# Side-chain changes in a minibinder against a Phycisphaerae flavoprotein

The target was a DNA/pantothenate metabolism flavoprotein C-terminal domain-containing protein from Phycisphaerae, possibly represented here by a single domain.

Target sequence: MTPSTSHEPRILITAGPTLEHLDPVRGILNRSSGKMGLALAKACSERGFPVQVLLGPVESSMQDEFRKHGQVAAYQTSGELEGLLAKFWPKHDLLFMAAAVSDLRPTEISESKLPRSAVSIQLEPVPDLLALLAKEWPSHGIRIGFALECEDQLLSRARKKLESKACHAIAANPLATVGSDAVSGTWITPEGQVALGQLEKSQYAVELLDRSLQLWSDESG

The site centred on two stretches with exposed strand edges, Val25 to Arg31 and Arg116 to Pro125. They offered backbone hydrogen bonds and hydrophobic side chains, including Ile28, Leu29, Val119, Ile121 and Leu123, with Leu22 and Leu104 nearby.

Starting sequence of the 67-residue minibinder: MRTFTLHIDFASLPPGARITLRAGDEEFDYVLVDREEDRDDDRVLFRFRSSDDSLPELEFDVDVSDR

In silico complex, binder last:
Amino acid sequence: MTPSTSHEPRILITAGPTLEHLDPVRGILNRSSGKMGLALAKACSERGFPVQVLLGPVESSMQDEFRKHGQVAAYQTSGELEGLLAKFWPKHDLLFMAAAVSDLRPTEISESKLPRSAVSIQLEPVPDLLALLAKEWPSHGIRIGFALECEDQLLSRARKKLESKACHAIAANPLATVGSDAVSGTWITPEGQVALGQLEKSQYAVELLDRSLQLWSDESG
Amino acid sequence: MRTFTLHIDFASLPPGARITLRAGDEEFDYVLVDREEDRDDDRVLFRFRSSDDSLPELEFDVDVSDR
Repeated sequence: MTPSTSHEPRILITAGPTLEHLDPVRGILNRSSGKMGLALAKACSERGFPVQVLLGPVESSMQDEFRKHGQVAAYQTSGELEGLLAKFWPKHDLLFMAAAVSDLRPTEISESKLPRSAVSIQLEPVPDLLALLAKEWPSHGIRIGFALECEDQLLSRARKKLESKACHAIAANPLATVGSDAVSGTWITPEGQVALGQLEKSQYAVELLDRSLQLWSDESG
Repeated sequence: MRTFTLHIDFASLPPGARITLRAGDEEFDYVLVDREEDRDDDRVLFRFRSSDDSLPELEFDVDVSDR
């Protein structure tokens, strides 16, 4: 086993939505442009870190932007993302879980188009992918989660997510900032929380990277 | 593992349409809050929001073209 006293973290980023297929023409998703993940990829690449991105269904122009900053592996569904995470996470050290993973998915996928009228759909919870990684690789790397919540419940719900997802930190943002280039986020760890102020998205990504690198340095010694 | 039943009529979703998500004896009401049409692709995004802020939104991506 080689000492890693000068080891830089290998960075893994998830970005974009998951699309949970119902039939060939319909699906359930949490809408995401991928902009936060792209800002993170840019911040990492500008510092010379190699980046692996697991990218959900976003516009082709956005896919092109990601490829400028790292290697890209595409997914559609939460199950495909889970598979990619199992393949890539053990080979990486720092995860930004910025993908918008659906909370629910159909229990069955129809091979043919269902009727448009009066359908009954059975749904199941999507497994918490961060929690699964923590369970499968309990001492591996640093995992960063994201939370988008109503302002009056932001900290309480983000703190619950920190625990339930078993991640090292949560970057929490209020819903009221959706669609803005400015982000007013809070960095939450088991030790406490820090309001980061209102920042441009690119500067917010740099702040998240700096704090994540600090967590990595503290764990690596 | 808890499962949910959703009854939805994709052909009849006017503004403010309501749908219900059921799990056992519990019901969770959702309201159509947004409808986005992609004029080039015959696709429509429907977004539903629960009155219970703790519940996630549901968004459906639907191909409305005839085939």

The binder's first strand paired with target Val119, Ile121 and Leu123, and the following loop met target Arg116. Its fifth strand paired with target Val25, Gly27 and Leu29. All structures and binding effects described here were computed, and none was measured. Each variant made one change to the working design, the best sequence up to that point, and was compared with it.

1. D61A, in the binder's fifth strand, gave a predicted gain. Asp61 had rested against target Leu29 while its backbone bonded to Gly27. Alanine kept that hydrogen bond and gave up the packing. The benefit may have come from removing a carboxylate from a hydrophobic surface, where it would be poorly solvated. The change entered the working design.

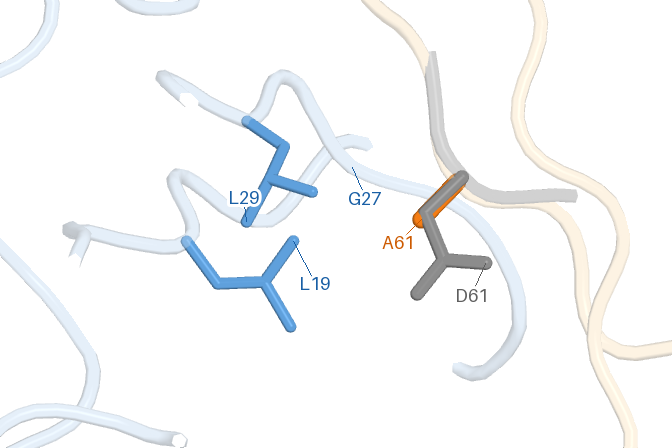
D61A beside target Leu19, Gly27 and Leu29, with the old side chain in gray, the new one in orange and target residues in blue. Throughout, dashed lines are the polar contacts of just the one model drawn; the discussion ignores those that don't recur across predictions.

2. T3I, just before the first strand, was expected to help. Threonine had only grazed target Gln122 and Leu123, whereas isoleucine packed against Gln122. Its larger nonpolar surface and liking for extended backbone plausibly suited this spot, although binder Thr5 and His7 lost their hydrogen bonds to target Gln122 and Ser120. The change was carried forward with D61A.

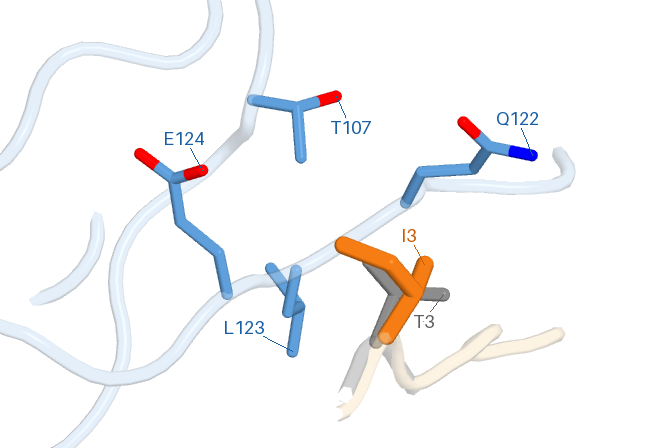
T3I with target Thr107, Gln122, Leu123 and Glu124.

3. E59I, in the fifth strand, left predicted binding about the same. Like binder Glu59, isoleucine paired with the backbone of target Leu29 and lay against Leu29 and Arg31, but it could not form the salt bridge to Arg31. Either that charge pair contributed little or nonpolar contact made up for it. The working design kept glutamate.

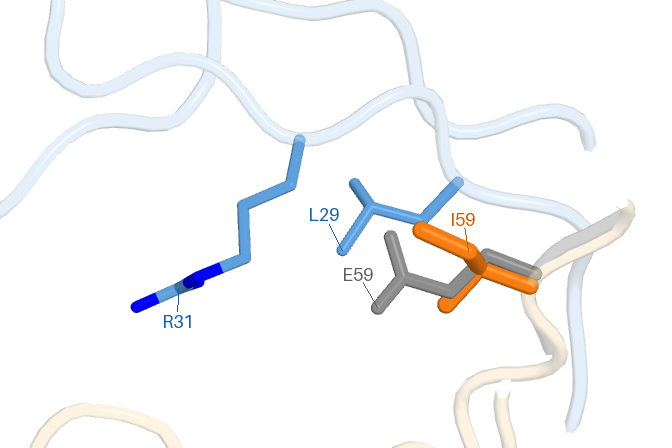
Binder change E59I next to target Leu29 and Arg31.

4. D9N, in the loop after the first strand, was predicted to be neutral. Aspartate and asparagine both sat against target Ser117 and Ala118. The two are nearly the same shape, so the negative charge appeared unimportant here. Asp9 stayed.

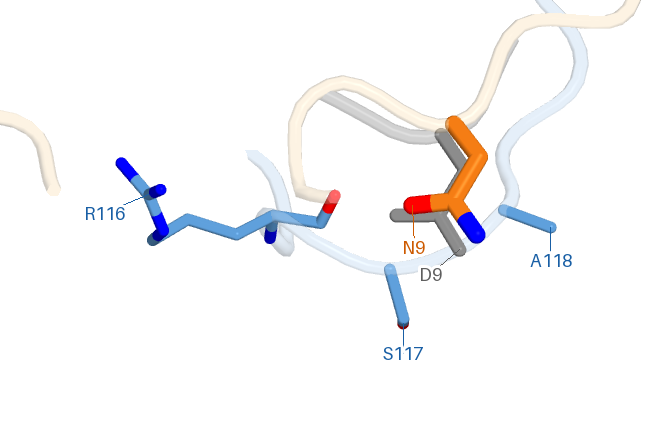
D9N alongside target Arg116, Ser117 and Ala118.

5. V64I, in the binder's C-terminal tail, brought neither a predicted gain nor a loss. Neither side chain held a lasting contact with the target, so the extra carbon probably had nothing to engage. Binder Asp66 and Arg67 lost backbone hydrogen bonds to target Arg116 without evident cost. The variant was set aside.

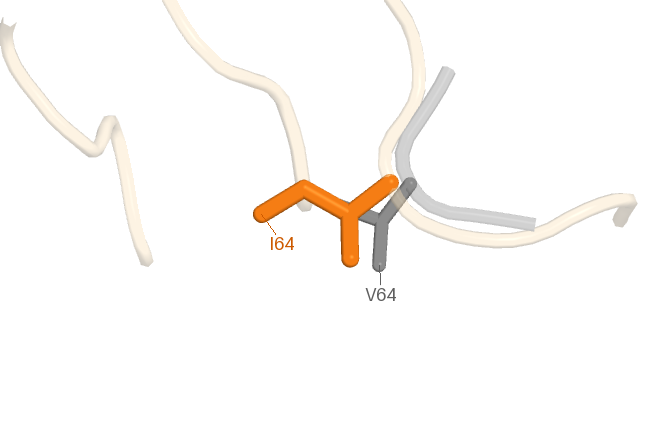
V64I, with no target residue near enough to be drawn.

6. R2K, near the N-terminus, made no appreciable difference to predicted binding. Lysine preserved the positive charge and, like arginine, only brushed target Leu123, Glu124 and Pro125, which fitted a peripheral role. Arg2 remained.

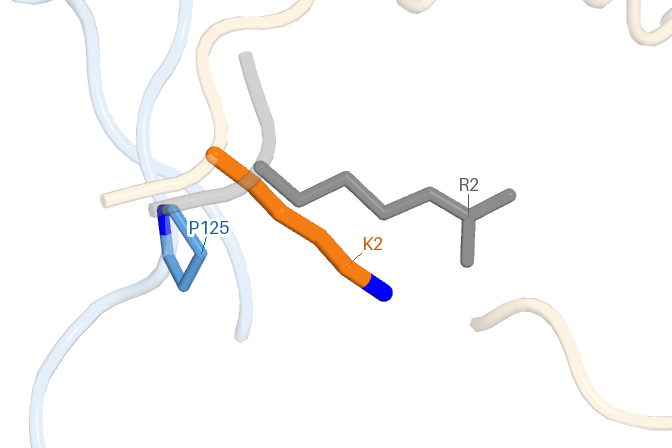
R2K near target Pro125.

7. F10L, in the loop after the first strand, caused a large predicted loss. Phe10 had nestled among target Leu22, Arg26, Val119 and Ile121, bridging both stretches of the site. Leucine kept Arg26 and Val119 and touched Leu114, but no longer reached Leu22 or Ile121. Its backbone hydrogen bond moved from target Arg116 to Ser117, and binder Ala11 lost its own bond to Arg116. The ring probably both filled this hydrophobic space and held the loop in register. Phe10 was retained.

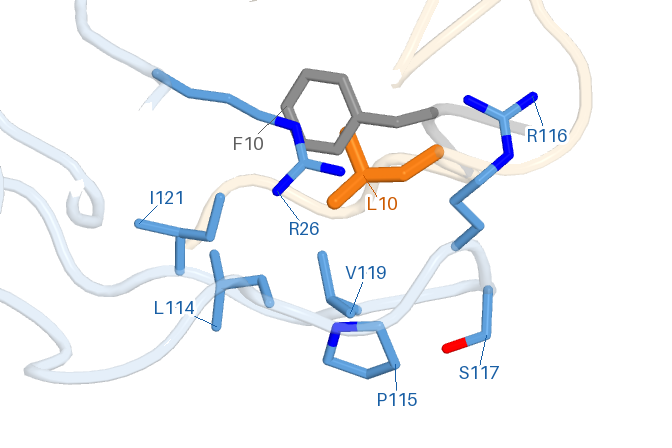
F10L among target Arg26, Leu114, Arg116, Ser117, Val119 and Ile121.

8. F60V, in the fifth strand, was expected to hurt. The phenyl ring had leaned on target Ile28, while valine made only glancing contact with Gly27 and Leu29. Binder Leu6 and Leu45 also came away from target Ile121 and Leu29, respectively. Although valine suits strands, it seemed too short to do the ring's job, and the change was dropped.

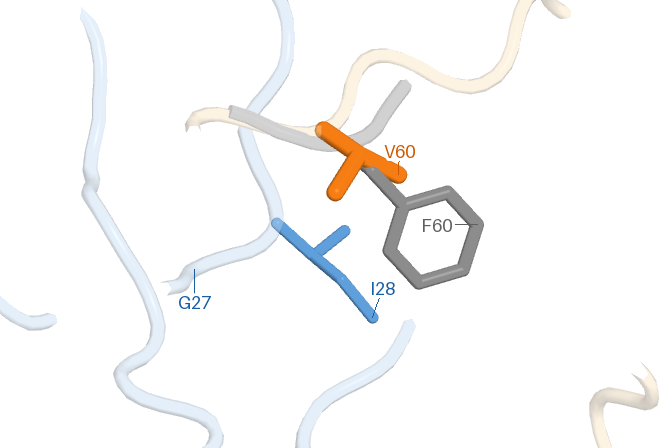
F60V beside target Gly27 and Ile28.

9. With R67G, at the binder's last residue, predicted binding held level. The backbone of Arg67 had hydrogen-bonded to target Arg116, and glycine made no persistent contact. A bond at a presumably mobile chain end may be worth little, as variant 5 also suggested. The working design was unchanged.

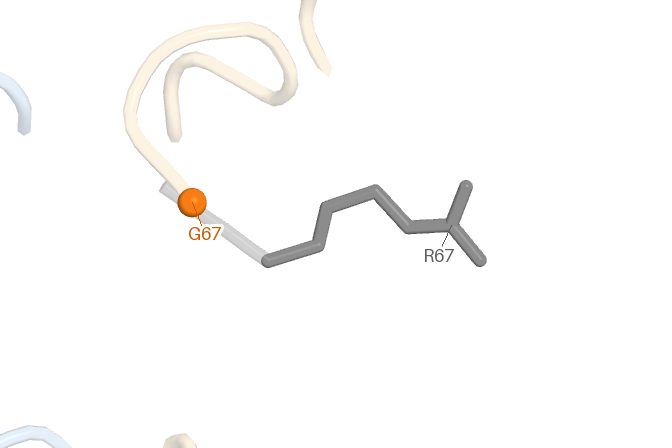
R67G, with the old binder laid onto the new pose and no target residue close enough to show.

10. E59D, in the fifth strand, had essentially no predicted effect. The shorter acid kept the backbone bond to target Leu29 but lost the packing on Leu29 and Arg31 and the salt bridge to Arg31. A new salt bridge from binder Asp53 to target Arg157 may have compensated. Taken with E59I, however, the result suggested that backbone pairing mattered more here than the side chain. Binder Glu59 stayed.

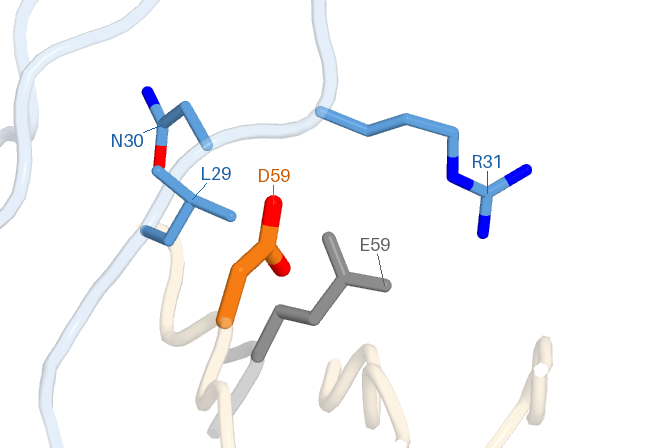
Binder change E59D with target Leu29, Asn30 and Arg31.

11. D9Y, in the loop after the first strand, produced a large predicted loss. Tyrosine kept the contacts with target Ser117 and Ala118 and added Arg116, while binder Leu45 parted from target Leu29. The local contacts did not explain so large an effect. Since asparagine had been tolerated, bulk or altered loop geometry was a likelier cause than the missing charge. The variant was discarded.

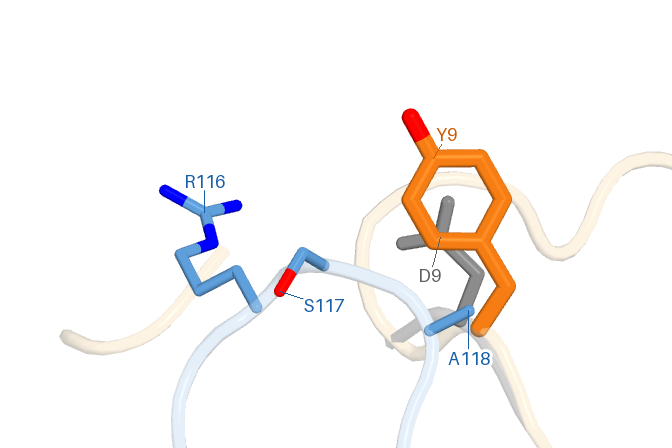
D9Y alongside target Arg116, Ser117 and Ala118.

12. R47T, in the fourth strand, came out about even in predicted binding. Arg47 had been close to the similarly charged target Arg31. Threonine removed that pairing and formed no stable contact of its own. Any repulsion was probably weak, as it can be between flexible, solvated side chains. The change was not adopted.

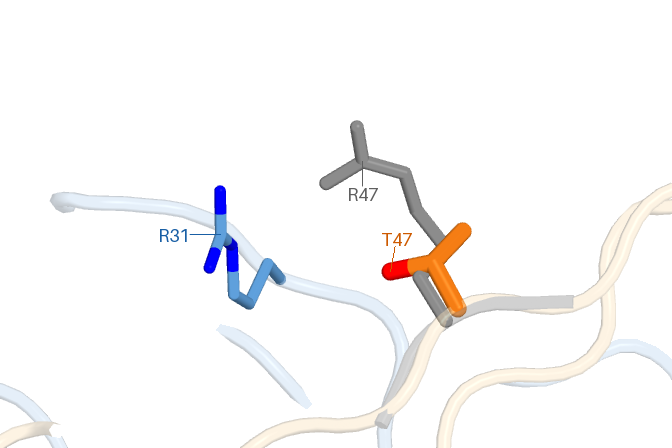
R47T near target Arg31.

13. H7F, in the first strand, was expected to hurt substantially. Histidine had lightly touched target Val119 and Ser120. Phenylalanine packed against Ser120, and binder Leu45 again lost target Leu29. His7 hydrogen-bonded to Ser120 in several other variants, so a polar ring may suit that neighbour better. The working design lacked that bond, though, which left the explanation uncertain. His7 was kept.

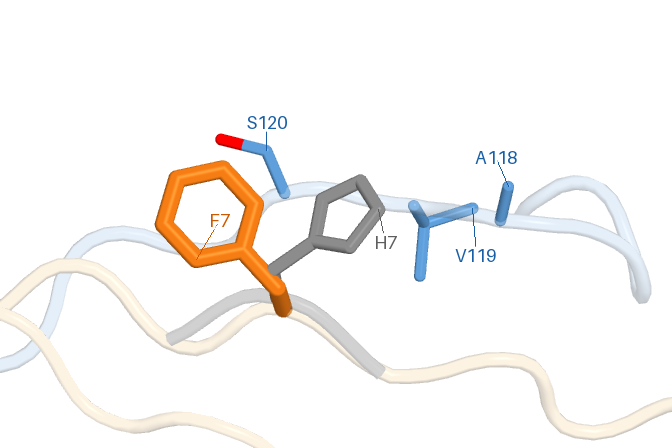
H7F with target Ala118, Val119 and Ser120.

14. V62Y, in the fifth strand, led to a large predicted loss. Tyrosine preserved valine's contact with target Arg26 and added a hydrogen bond to Arg116. Elsewhere, binder Leu6, Leu45 and Asp66 lost their packing on target Ile121, Leu29 and Lys113, respectively. Accommodating the ring may have disturbed the wider fit by more than the new bond could repay. Val62 remained.

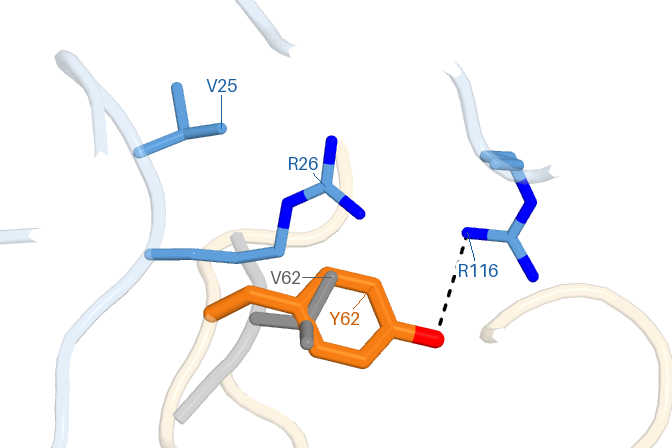
V62Y among target Val25, Arg26 and Arg116.

15. D41F, in the loop before the fourth strand, yielded a predicted gain. Aspartate had made no consistent contact, whereas phenylalanine lay against the target loop of Pro57, Val58 and Glu59. Aromatic rings pack well on proline and valine, so the gain probably came from extending the nonpolar interface. Removing an acid near target Glu59 may also have contributed. The change joined D61A and T3I in the working design.

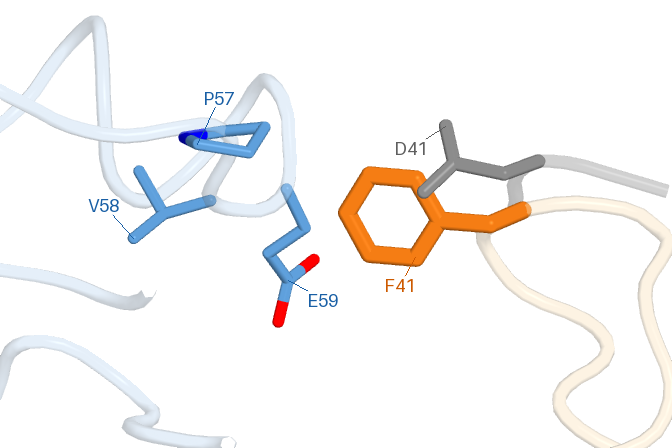
D41F beside target Pro57, Val58 and Glu59.

16. R67E, at the C-terminus, was expected neither to help nor to hurt. In the updated working design Arg67 only skimmed target Arg116, and glutamate did the same. The residue was apparently too loosely engaged for the charge reversal to matter, and the change was not kept.

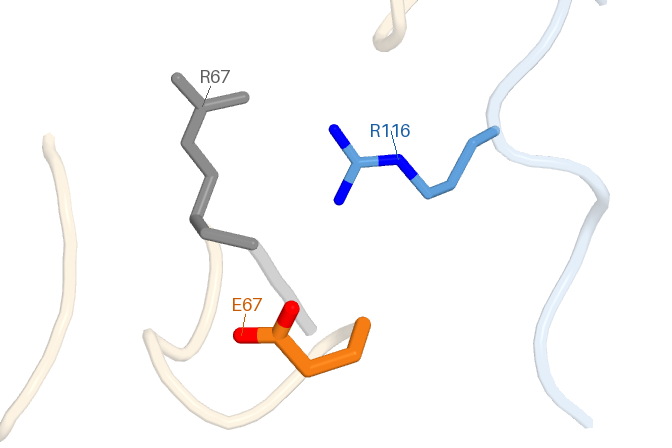
R67E near target Arg116, with the old binder laid onto the new pose.

The best design overall was variant 15, which carried T3I, D41F and D61A. It showed a large predicted gain over the start, and its interface was modelled with confidence.

Final sequence: MRIFTLHIDFASLPPGARITLRAGDEEFDYVLVDREEDRDFDRVLFRFRSSDDSLPELEFAVDVSDR

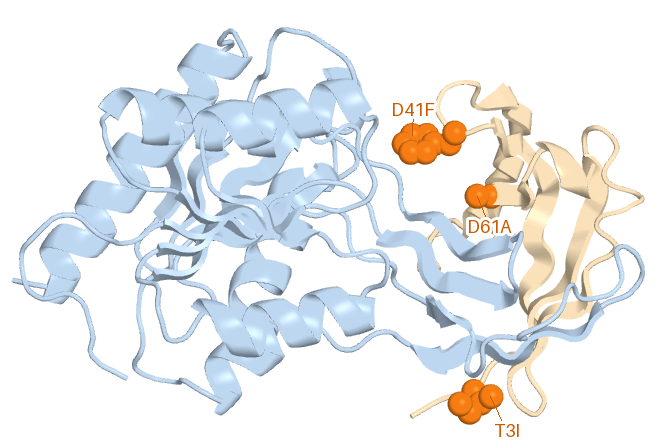
The whole final complex, with the target in pale blue, the binder in pale orange and the side chains that differ from the start as orange spheres.

The predictions favored a binder that paired its backbone with both target strand edges. Binder Phe4, Leu6 and Ile8 bonded to target Leu123, Ile121 and Val119, while binder positions 59, 61 and 63 bonded to target Leu29, Gly27 and Val25. On that framework, phenylalanine was preferred to the smaller aliphatic residues tried at position 10, among target Leu22, Arg26, Val119 and Ile121, and at position 60, against target Ile28. Predicted binding also benefited from nonpolar side chains at three binder positions: a small one at 61 near target Leu29, isoleucine at 3 against target Gln122, and an aromatic ring at 41 on the target's Pro57 loop.

Changes at binder positions 2, 47, 59, 64 and 67 offered no predicted advantage, even when they altered charge. The predictions argued against shrinking Phe10 or Phe60, and against tyrosine at 9 or 62 or phenylalanine at 7, despite the local contacts those rings added. They favored histidine at 7, a compact polar residue at 9 and a small hydrophobic one at 62.